Interviewer: The target is a bacterial DUF3795 domain-containing protein, with this sequence: MEFKYDAYCGLYCGACGVLIANERDKLEELAKAWKVEPEKLECHGCKSETSSSFCVSCNIRSCAESKDIDFCFQCEQFPCTRLVEFKNDKYTHHSIILRNLAFIRDKGVGEWLEEQRIRWSCPSCGERFSWYDEICKKCGRKLHNCVNDLKTVQHFEKTEGEPQ

The starting minibinder is: MTLKEFLMEKFGFSERNAEELAELFKRYRSYYIDYLIDYFEFFDDMTKEDAEDLLKLLKEFKDEIEEEDLKKAEKRLKKF

Here is the predicted structure of the unmutated complex.
């Protein structure tokens, strides 16, 4: 099965700890740590045939699929209330999705996937890391994770509200 | 000093990752200026001189960066 890293909502699935565990054959370890059944953690990406129990009831995914669009920016309602509520929920890694969607719209998904691969690689050793990793598991370097992106998110939100 | 050299010497990036990030900045400037400043602020040992060096590097791209973005970067870097 092929892994897919782009999502309708602008998340980068390649930085998802669940997807990384799938790619590295580490589901049993993750399931044990989280006290969940391994089957609920099978995921090859939001747009794949296999997605985790965290994605199976996703209203954004269902909406985009019903409209036959590839990304939420293609919808007349963009950015809709559902997307804004998702962006502003308690999960910090959701906060950057509008900036991601703007990048995809302006530069294309291929360019975006390449920059995200670099963004979520440890700058000292190249090891992939996930949204909330604080320390590189390979080399021990302190990581600039999604929590550290607050200024980037704030800047984009200001420019999105003003004409450019 | 080049942006790649700054990333290696000041941020401690490997040569490969410094080259890749410097290339991304040169290509996508407005999307990356805040990431560079977030990285700078993230490290505990950055000095006023380092902030001045980074600002000088950003100004080499002034014709290709929105003036407002550069002013915001300057304001953040002057805090050091």
């Amino acid at each position: 099965m092929e892994f897919k890293y782009d999502a309708y909502c602008g998340l980068y699935c390649g930085a998802c700890g669940v997807l990384i565990a799938n790619e590295r054959d580490k589901l049993e370890e993750l399931a044990k740590a989280w006290k969940v059944e391994p089957e609920k953690l099978e995921c090859h990406g939001c747009k794949s045939e296999t997605s985790s129990s965290f994605c199976v009831s996703c209203n954004i995914r269902s909406c985009a699929e019903s409209k036959d669009i590839d990304f939420c920016f293609q919808c007349e309602q963009f950015p809709c209330t559902r997307l804004v509520e998702f962006k502003n929920d308690k999960y910090t890694h959701h906060s950057i999705i509008l900036r991601n969607l703007a990048f995809i719209r302006d530069k294309g998904v291929g360019e975006w996937l390449e920059e995200q691969r670099i963004r979520w690689s440890c700058p000292s050793c190249g090891e992939r890391f996930s949204w909330y990793d604080e320390i590189c598991k390979k080399c021990g370097r302190k990581l600039h994770n999604c929590v550290n992106d607050l200024k980037t998110v704030q800047h984009f939100e200001k420019t999105e509200g003003e004409p450019q | 000093m080049t942006l790649k050299e700054f990333l290696m010497e000041k941020f401690g990036f490997s040569e490969r990752n410094a080259e890749e990030l410097a290339e991304l900045f040169k290509r996508y400037r407005s999307y990356y200026i805040d990431y560079l400043i977030d990285y700078f602020e993230f490290f505990d040992d950055m000095t006023k001189e380092d902030a001045e060096d980074l600002l000088k590097l950003l100004k080499e791209f002034k014709d290709e960066i929105e003036e407002e973005d550069l002013k915001k970067a300057e304001k953040r870097l002057k805090k050091f």

Every structure and outcome here is computed by structure prediction, and no binding has been measured.

Is binding to the target preserved in the Leu24→Asn mutant?

Designer: No, it's predicted to be greatly reduced. Leu24, in the binder's second helix, rests against the target's Glu115 and Ile118. With asparagine there, the complex has no reliable pose. A short polar amide is probably a poor partner for the greasy side chain of Ile118.

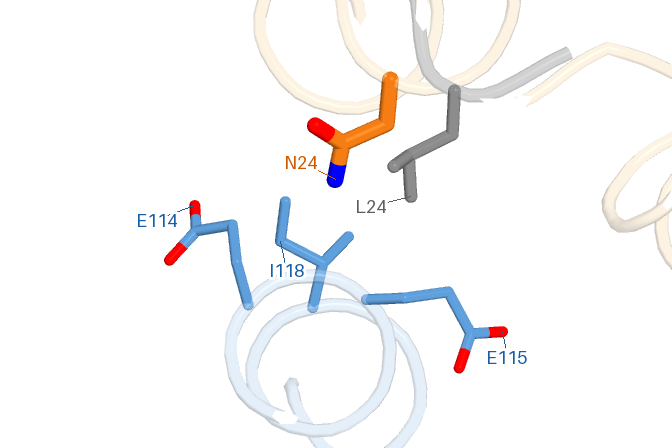
Leu24→Asn beside target Glu114, Glu115 and Ile118, with the old side chain gray, the new one orange and target residues blue. The close-ups each come from a single predicted structure, whose polar contacts are dashed; the text goes by what most predictions agree on, which may be fewer bonds.

Interviewer: Does Leu24→Met raise, lower or preserve binding?

Designer: It preserves it, in the prediction. Methionine keeps leucine's contacts with target Glu115 and Ile118 and also reaches Glu114. Set beside asparagine, this suggests that the site needs a hydrophobic side chain but allows some freedom of shape. With no clear gain, the parent sequence keeps leucine.

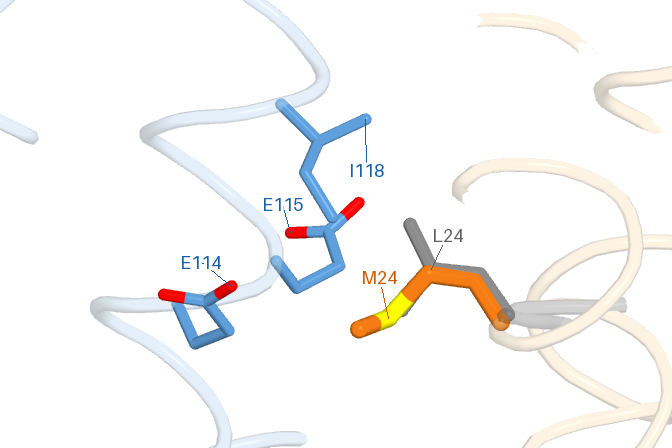
Leu24→Met beside target Glu114, Glu115 and Ile118.

Interviewer: Do Phe42→Met and Glu68→Val together improve recognition of the target?

Designer: No, predicted recognition worsens. Phe42, in the binder's third helix, lies against target Lys142, Leu143, His144 and Asn148, while Glu68 in the fifth helix has no lasting contact. The mutant cannot be placed with confidence. Flexible methionine may fit that patch less well, but valine could also unsettle its helix.

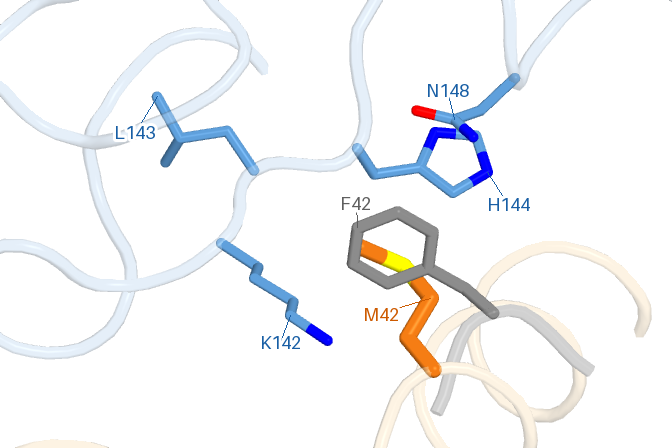
Phe42→Met beside target Lys142, Leu143, His144 and Asn148.

Interviewer: Does the binder bind better with Phe13→Tyr and Glu20→Ala?

Designer: No, about the same is predicted. In the binder's first loop, tyrosine keeps phenylalanine's contact with target Pro123 but loses Arg141. Alanine, in the second helix, still touches target Ile118 but gives up the salt bridge to Arg117. Binder residues 12, 14 and 17 also lose hydrogen bonds. The salt bridge seems dispensable, though the edits could offset each other. Neither is kept.

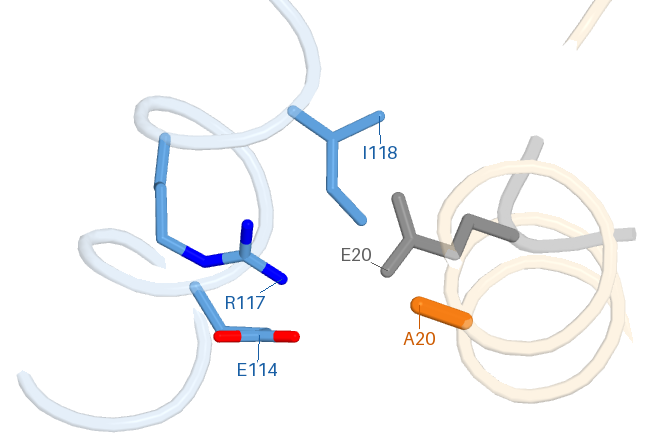
Glu20→Ala beside target Glu114, Arg117 and Ile118.

Interviewer: Is binding preserved with Ser14→Gly and Lys72→Tyr?

Designer: Preserved and greatly improved, by prediction. Glycine gives up serine's side-chain hydrogen bond to target Pro123 and its contact with Ser124, but keeps the loop's backbone bond to Pro123. In the fifth helix, Lys72 only grazes target His155, whereas tyrosine packs against it. Binder Leu21 also reaches target Ile118, although Arg27 loses its salt bridge to target Glu111.

Glycine may ease the turn, and an aromatic ring suits a histidine neighbour, but the credit can't be divided. Both edits enter the parent sequence.

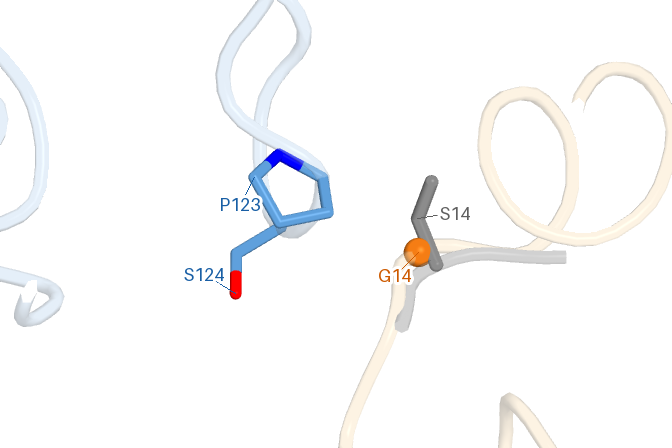
Ser14→Gly beside target Pro123 and Ser124.

Interviewer: Does Asp34→Asn raise, lower or preserve binding?

Designer: It's expected to preserve it. Asp34, in the third helix, touches target Thr152 and His155 and hydrogen-bonds to the histidine. Asparagine instead makes a backbone hydrogen bond with Thr152, while binder Asp69 bonds to His155, perhaps compensating. The negative charge looks inessential, but the parent sequence stays as it is.

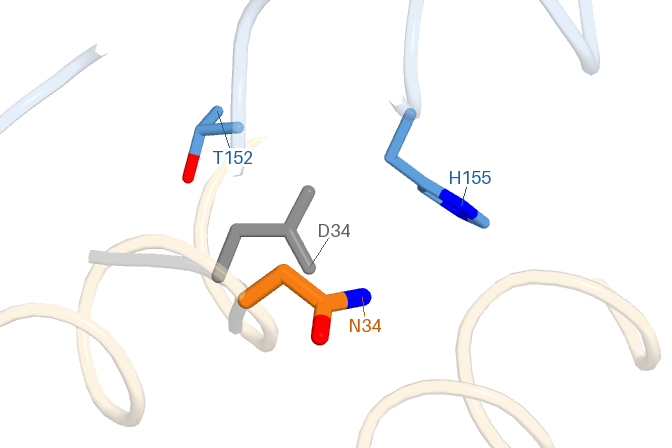
Asp34→Asn beside target Thr152 and His155.

Interviewer: Does Phe42→Leu confer improved recognition?

Designer: Yes, predicted recognition improves. Leucine gives up some of the ring's broad contact, but stays against target His144 and gains a backbone hydrogen bond with Lys142. Binder Tyr35 now packs against His144 too, and Asp38 switches its hydrogen bond from target Thr152 to His144. A compact hydrophobic side chain may let this helix settle more snugly. Leu42 joins the parent sequence.

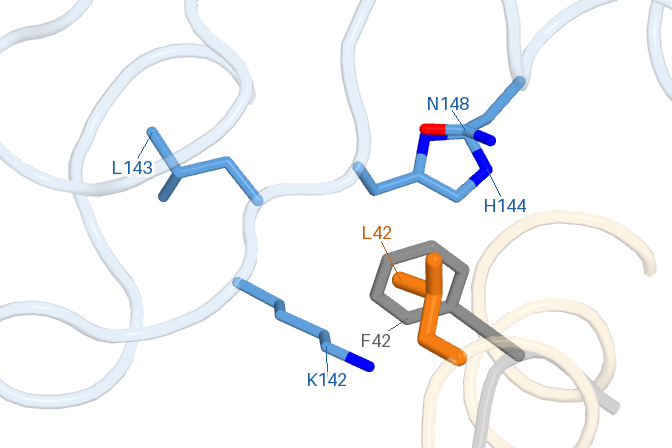
Phe42→Leu beside target Lys142, Leu143, His144 and Asn148.

Interviewer: Does it bind better with Asp69→Leu and Arg76→Tyr?

Designer: No, far worse in the prediction. Both sit in the fifth helix, where Asp69 hydrogen-bonds to target His155 and Arg76 leans on target Lys151 despite their like charges. Neither replacement keeps a stable contact. Removing the repulsion seems not to make up for losing these footholds.

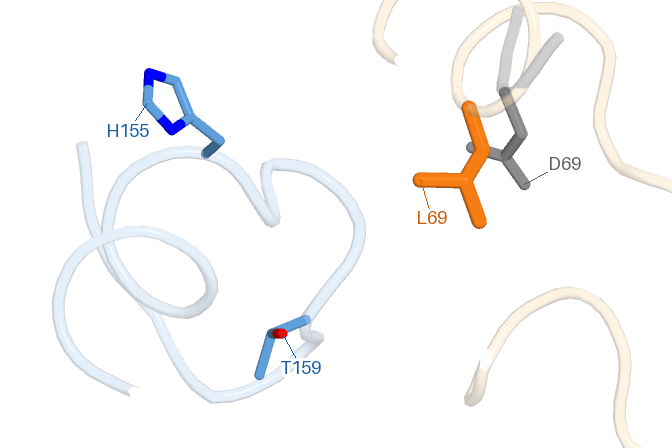
Asp69→Leu beside target His155 and Thr159.

Interviewer: Is binding preserved with Tyr28→Arg and Lys78→Glu?

Designer: No, it's predicted to fall sharply. Tyr28, in the loop before the third helix, lies against target Phe103, Lys107 and Glu115 and hydrogen-bonds to Glu111. Arginine abandons all of these and merely brushes target Gln164, while binder Tyr31 slips off Phe103. Position 78 has no steady contact either way, so the lost ring is the likelier cause, though it isn't isolated.

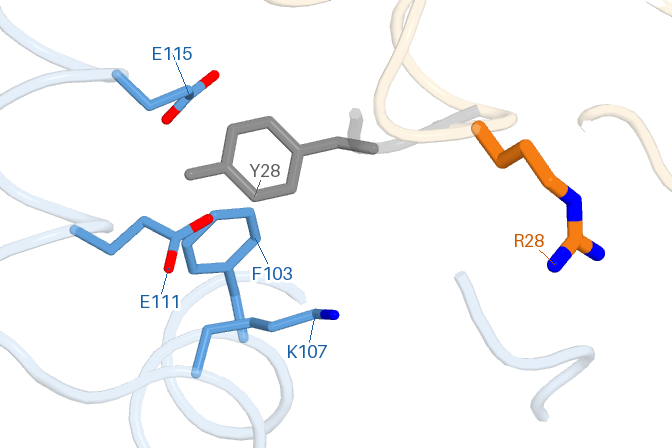
Tyr28→Arg beside target Phe103, Lys107, Glu111 and Glu115.

Interviewer: Do Tyr31→Arg and Arg76→Lys raise, lower or preserve binding?

Designer: They lower predicted binding a great deal. Tyr31, early in the third helix, packs against target Arg99 and Phe103, with a backbone hydrogen bond to Arg99. Arginine keeps Phe103 and forms a salt bridge with target Glu115, but loses Arg99, possibly through charge repulsion. Lys76 lets go of target Lys151, and binder Asp38 loses its bond to target His144. A new salt bridge is no guarantee of a gain.

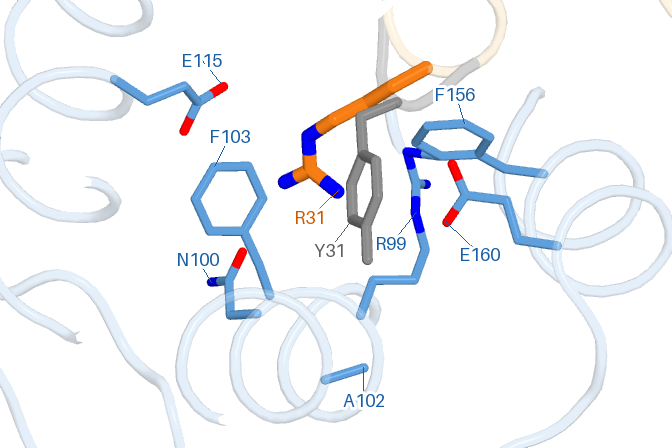
Tyr31→Arg among target residues including Arg99, Phe103 and Glu115.

Interviewer: Do Phe13→Met and Leu42→Val improve recognition?

Designer: No, predicted recognition is much worse. In the parent sequence, Phe13 covers target Pro123 and Arg141, and Leu42 meets Lys142 and His144. The mutant has no dependable pose. Methionine lacks a flat face to lay on proline, and valine is shorter than leucine and less suited to a helix, so either could be responsible.

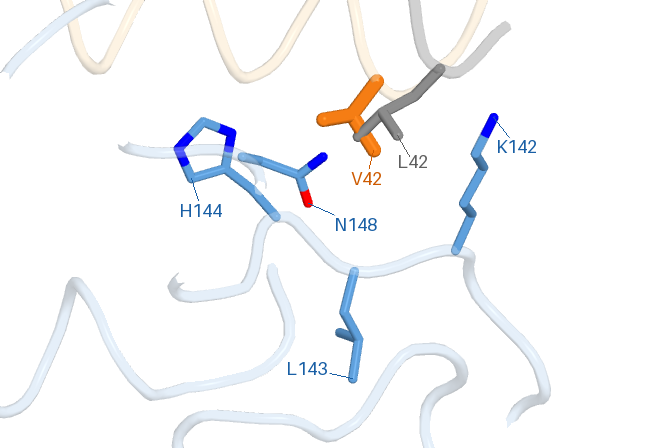
Leu42→Val beside target Lys142, Leu143, His144 and Asn148.

Interviewer: Does it bind better with Asp69→Tyr?

Designer: No, it's predicted to be far worse. Aspartate's hydrogen bond to target His155 disappears, and the tyrosine lies against target Phe156, as does binder Tyr72. Binder Asp34 leaves His155 for a salt bridge with target Arg99, and Asp44 pairs with target Lys142. In this parent sequence, the new ring appears to draw the binder into a less favorable seating.

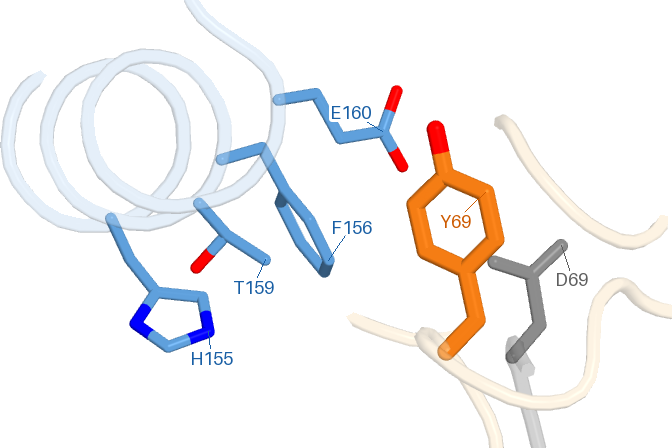
Asp69→Tyr beside target His155, Phe156, Thr159 and Glu160.

Interviewer: Is binding preserved with Phe13→Asn and Glu41→Leu?

Designer: No, the prediction is a large reduction, with no trustworthy pose. Asparagine removes the ring that covers target Pro123 and Arg141. Leucine removes the third helix's salt bridge from Glu41 to target Lys151. Each plausibly mismatches its surroundings, one too polar and the other uncharged, but their effects can't be separated.

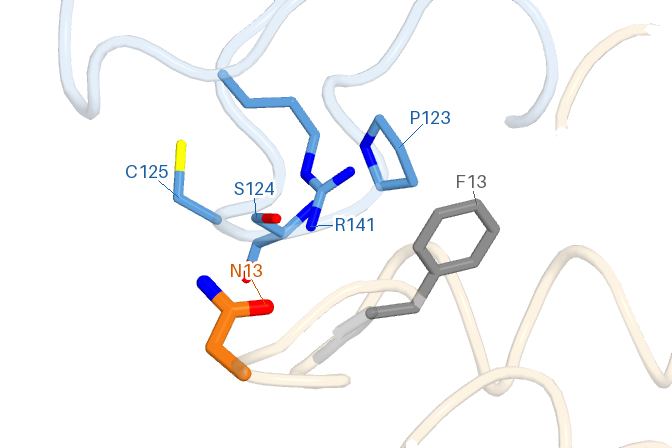
Phe13→Asn, laid onto the parent sequence's pose, beside target Pro123, Ser124, Cys125 and Arg141.

Interviewer: Do Tyr31→Met and Leu42→Glu raise, lower or preserve binding?

Designer: They lower it, as modelled. Methionine retains tyrosine's contacts with target Arg99 and Phe103. Glutamate touches target Lys142, but loses leucine's backbone bond to it and the packing against His144. Binder Asp34 also comes away from target His155. The contacts point more toward position 42, where a charge may be unwelcome, without clearing methionine.

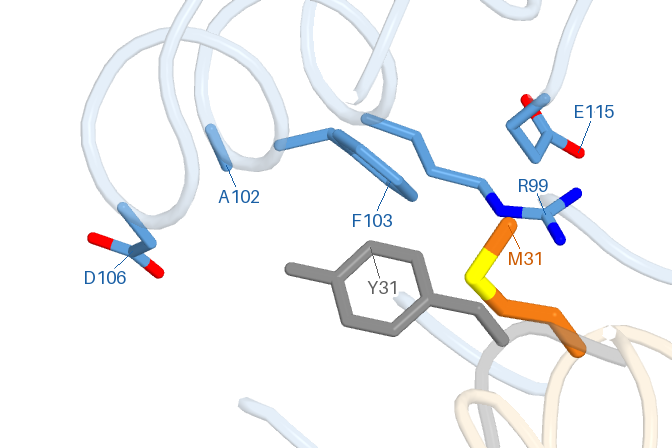
Tyr31→Met among target residues including Arg99, Phe103 and Asp106.

Interviewer: Do Phe11→His and Glu41→Tyr confer improved recognition?

Designer: No, predicted recognition worsens greatly. Histidine, in the first helix, keeps the backbone hydrogen bond to target Arg141. Tyrosine trades the salt bridge with target Lys151 for a glancing contact, and binder Leu21 leaves target Ile118. The lost charge pair may matter, though replacing phenylalanine could also disturb the binder's own packing.

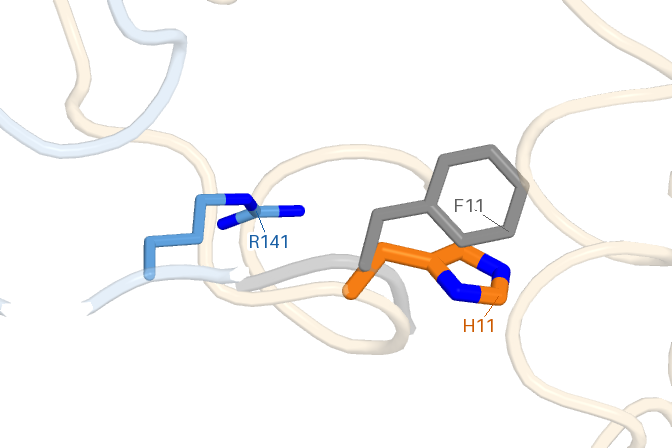
Phe11→His beside target Arg141.

Interviewer: Does it bind better with Phe13→Glu and Asp34→Ser?

Designer: No, far worse is predicted, and the pose is uncertain. Glutamate replaces the ring over target Pro123 and Arg141, and serine shortens a side chain that touches target Lys151, Thr152 and His155. Every mutant so far with a nonaromatic residue 13 lacks a reliable pose, which implicates the ring, although each carries another edit.

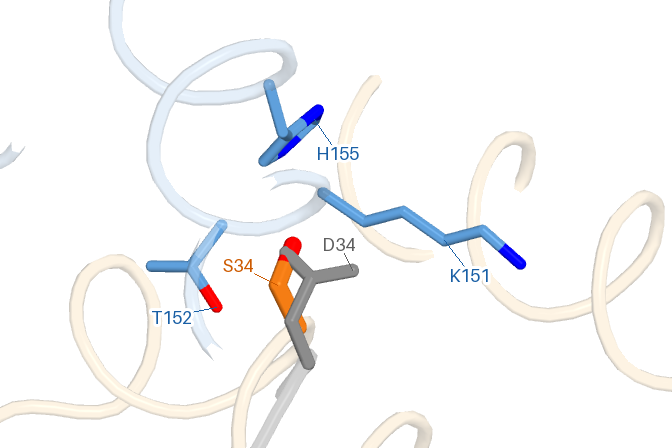
Asp34→Ser beside target Lys151, Thr152 and His155.

Interviewer: Is binding preserved with Phe43→Leu and Asp69→Tyr?

Designer: Preserved and improved, according to the prediction. Phe43, just past the third helix, packs against target Arg141, which leucine hardly reaches. Tyr69 replaces aspartate's hydrogen bond to target His155 with packing against that ring and a hydrogen bond to Thr159. Binder Tyr39 bonds to the backbone of target Lys142, and Asp44 forms a salt bridge with it.

Asp69→Tyr alone fares far worse in the same parent sequence, so Leu43 makes the difference, perhaps by allowing a seating in which Tyr69 meets His155 instead of Phe156. How Leu43 would do alone is unknown. Both edits are carried forward.

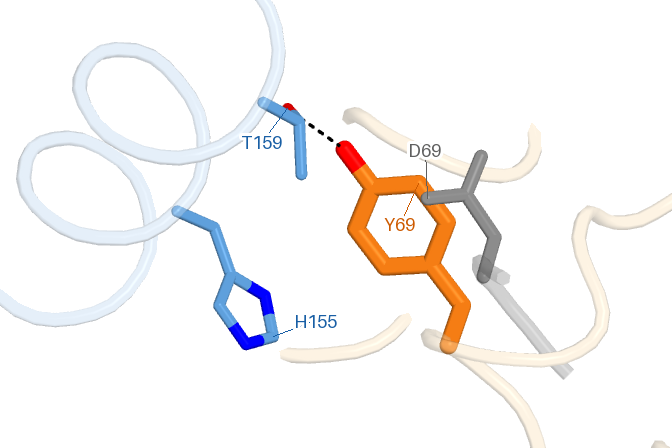
Asp69→Tyr beside target His155 and Thr159.

Interviewer: Do Tyr28→Ser and Tyr31→Glu raise, lower or preserve binding?

Designer: They lower predicted binding steeply. Ser28 hydrogen-bonds to target Lys107, but loses tyrosine's packing and its bond to Glu111. Glu31 forms a salt bridge with Lys107 and still touches Phe103, but leaves Arg99. Farther off, binder Asp34 loses target His155 and Tyr69 reaches Phe156. Polar links to the lysine seem a poor substitute for the aromatic surface.

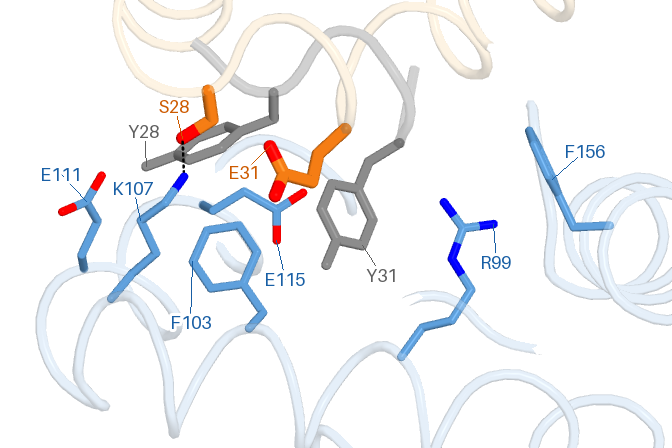
Tyr28→Ser and Tyr31→Glu among target residues including Arg99, Phe103, Lys107 and Glu111.

Interviewer: Which design comes out best overall?

Designer: The one carrying Ser14→Gly, Phe42→Leu, Phe43→Leu, Asp69→Tyr and Lys72→Tyr. It is predicted to bind far better than the starting design, with a confidently modelled interface.

Its sequence is: MTLKEFLMEKFGFGERNAEELAELFKRYRSYYIDYLIDYFELLDDMTKEDAEDLLKLLKEFKDEIEEEYLKYAEKRLKKF

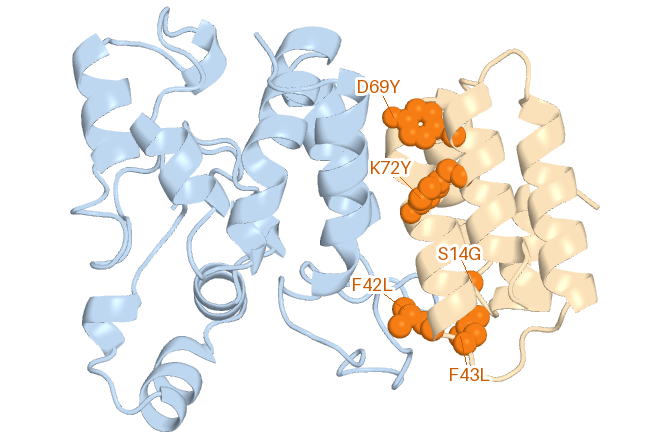
The whole final complex, with the target pale blue, the binder pale orange and side chains that differ from the start as orange spheres.

Interviewer: What does this target want from a binder?

Designer: The predictions favor leucine or methionine at binder position 24, against target Ile118. They also favor aromatic rings at 13, over target Pro123, and at 28 and 31, around target Phe103, though that evidence comes from paired edits. Near target His144, leucine is favored over phenylalanine at 42, with binder Tyr35, Asp38 and Tyr39 packing against the histidine. Around target His155, tyrosine is favored at 72, seen together with Gly14, and at 69 only alongside Leu43.

Among the charges, binder Glu41 opposite target Lys151 looks worth keeping, as does Arg76, while those at 20 and 34 seem more negotiable. The predictions argue against a small polar residue at 24, against trading the aromatic rings for charged or small side chains even when new polar bonds form, and against assuming that an edit behaves the same way in every sequence.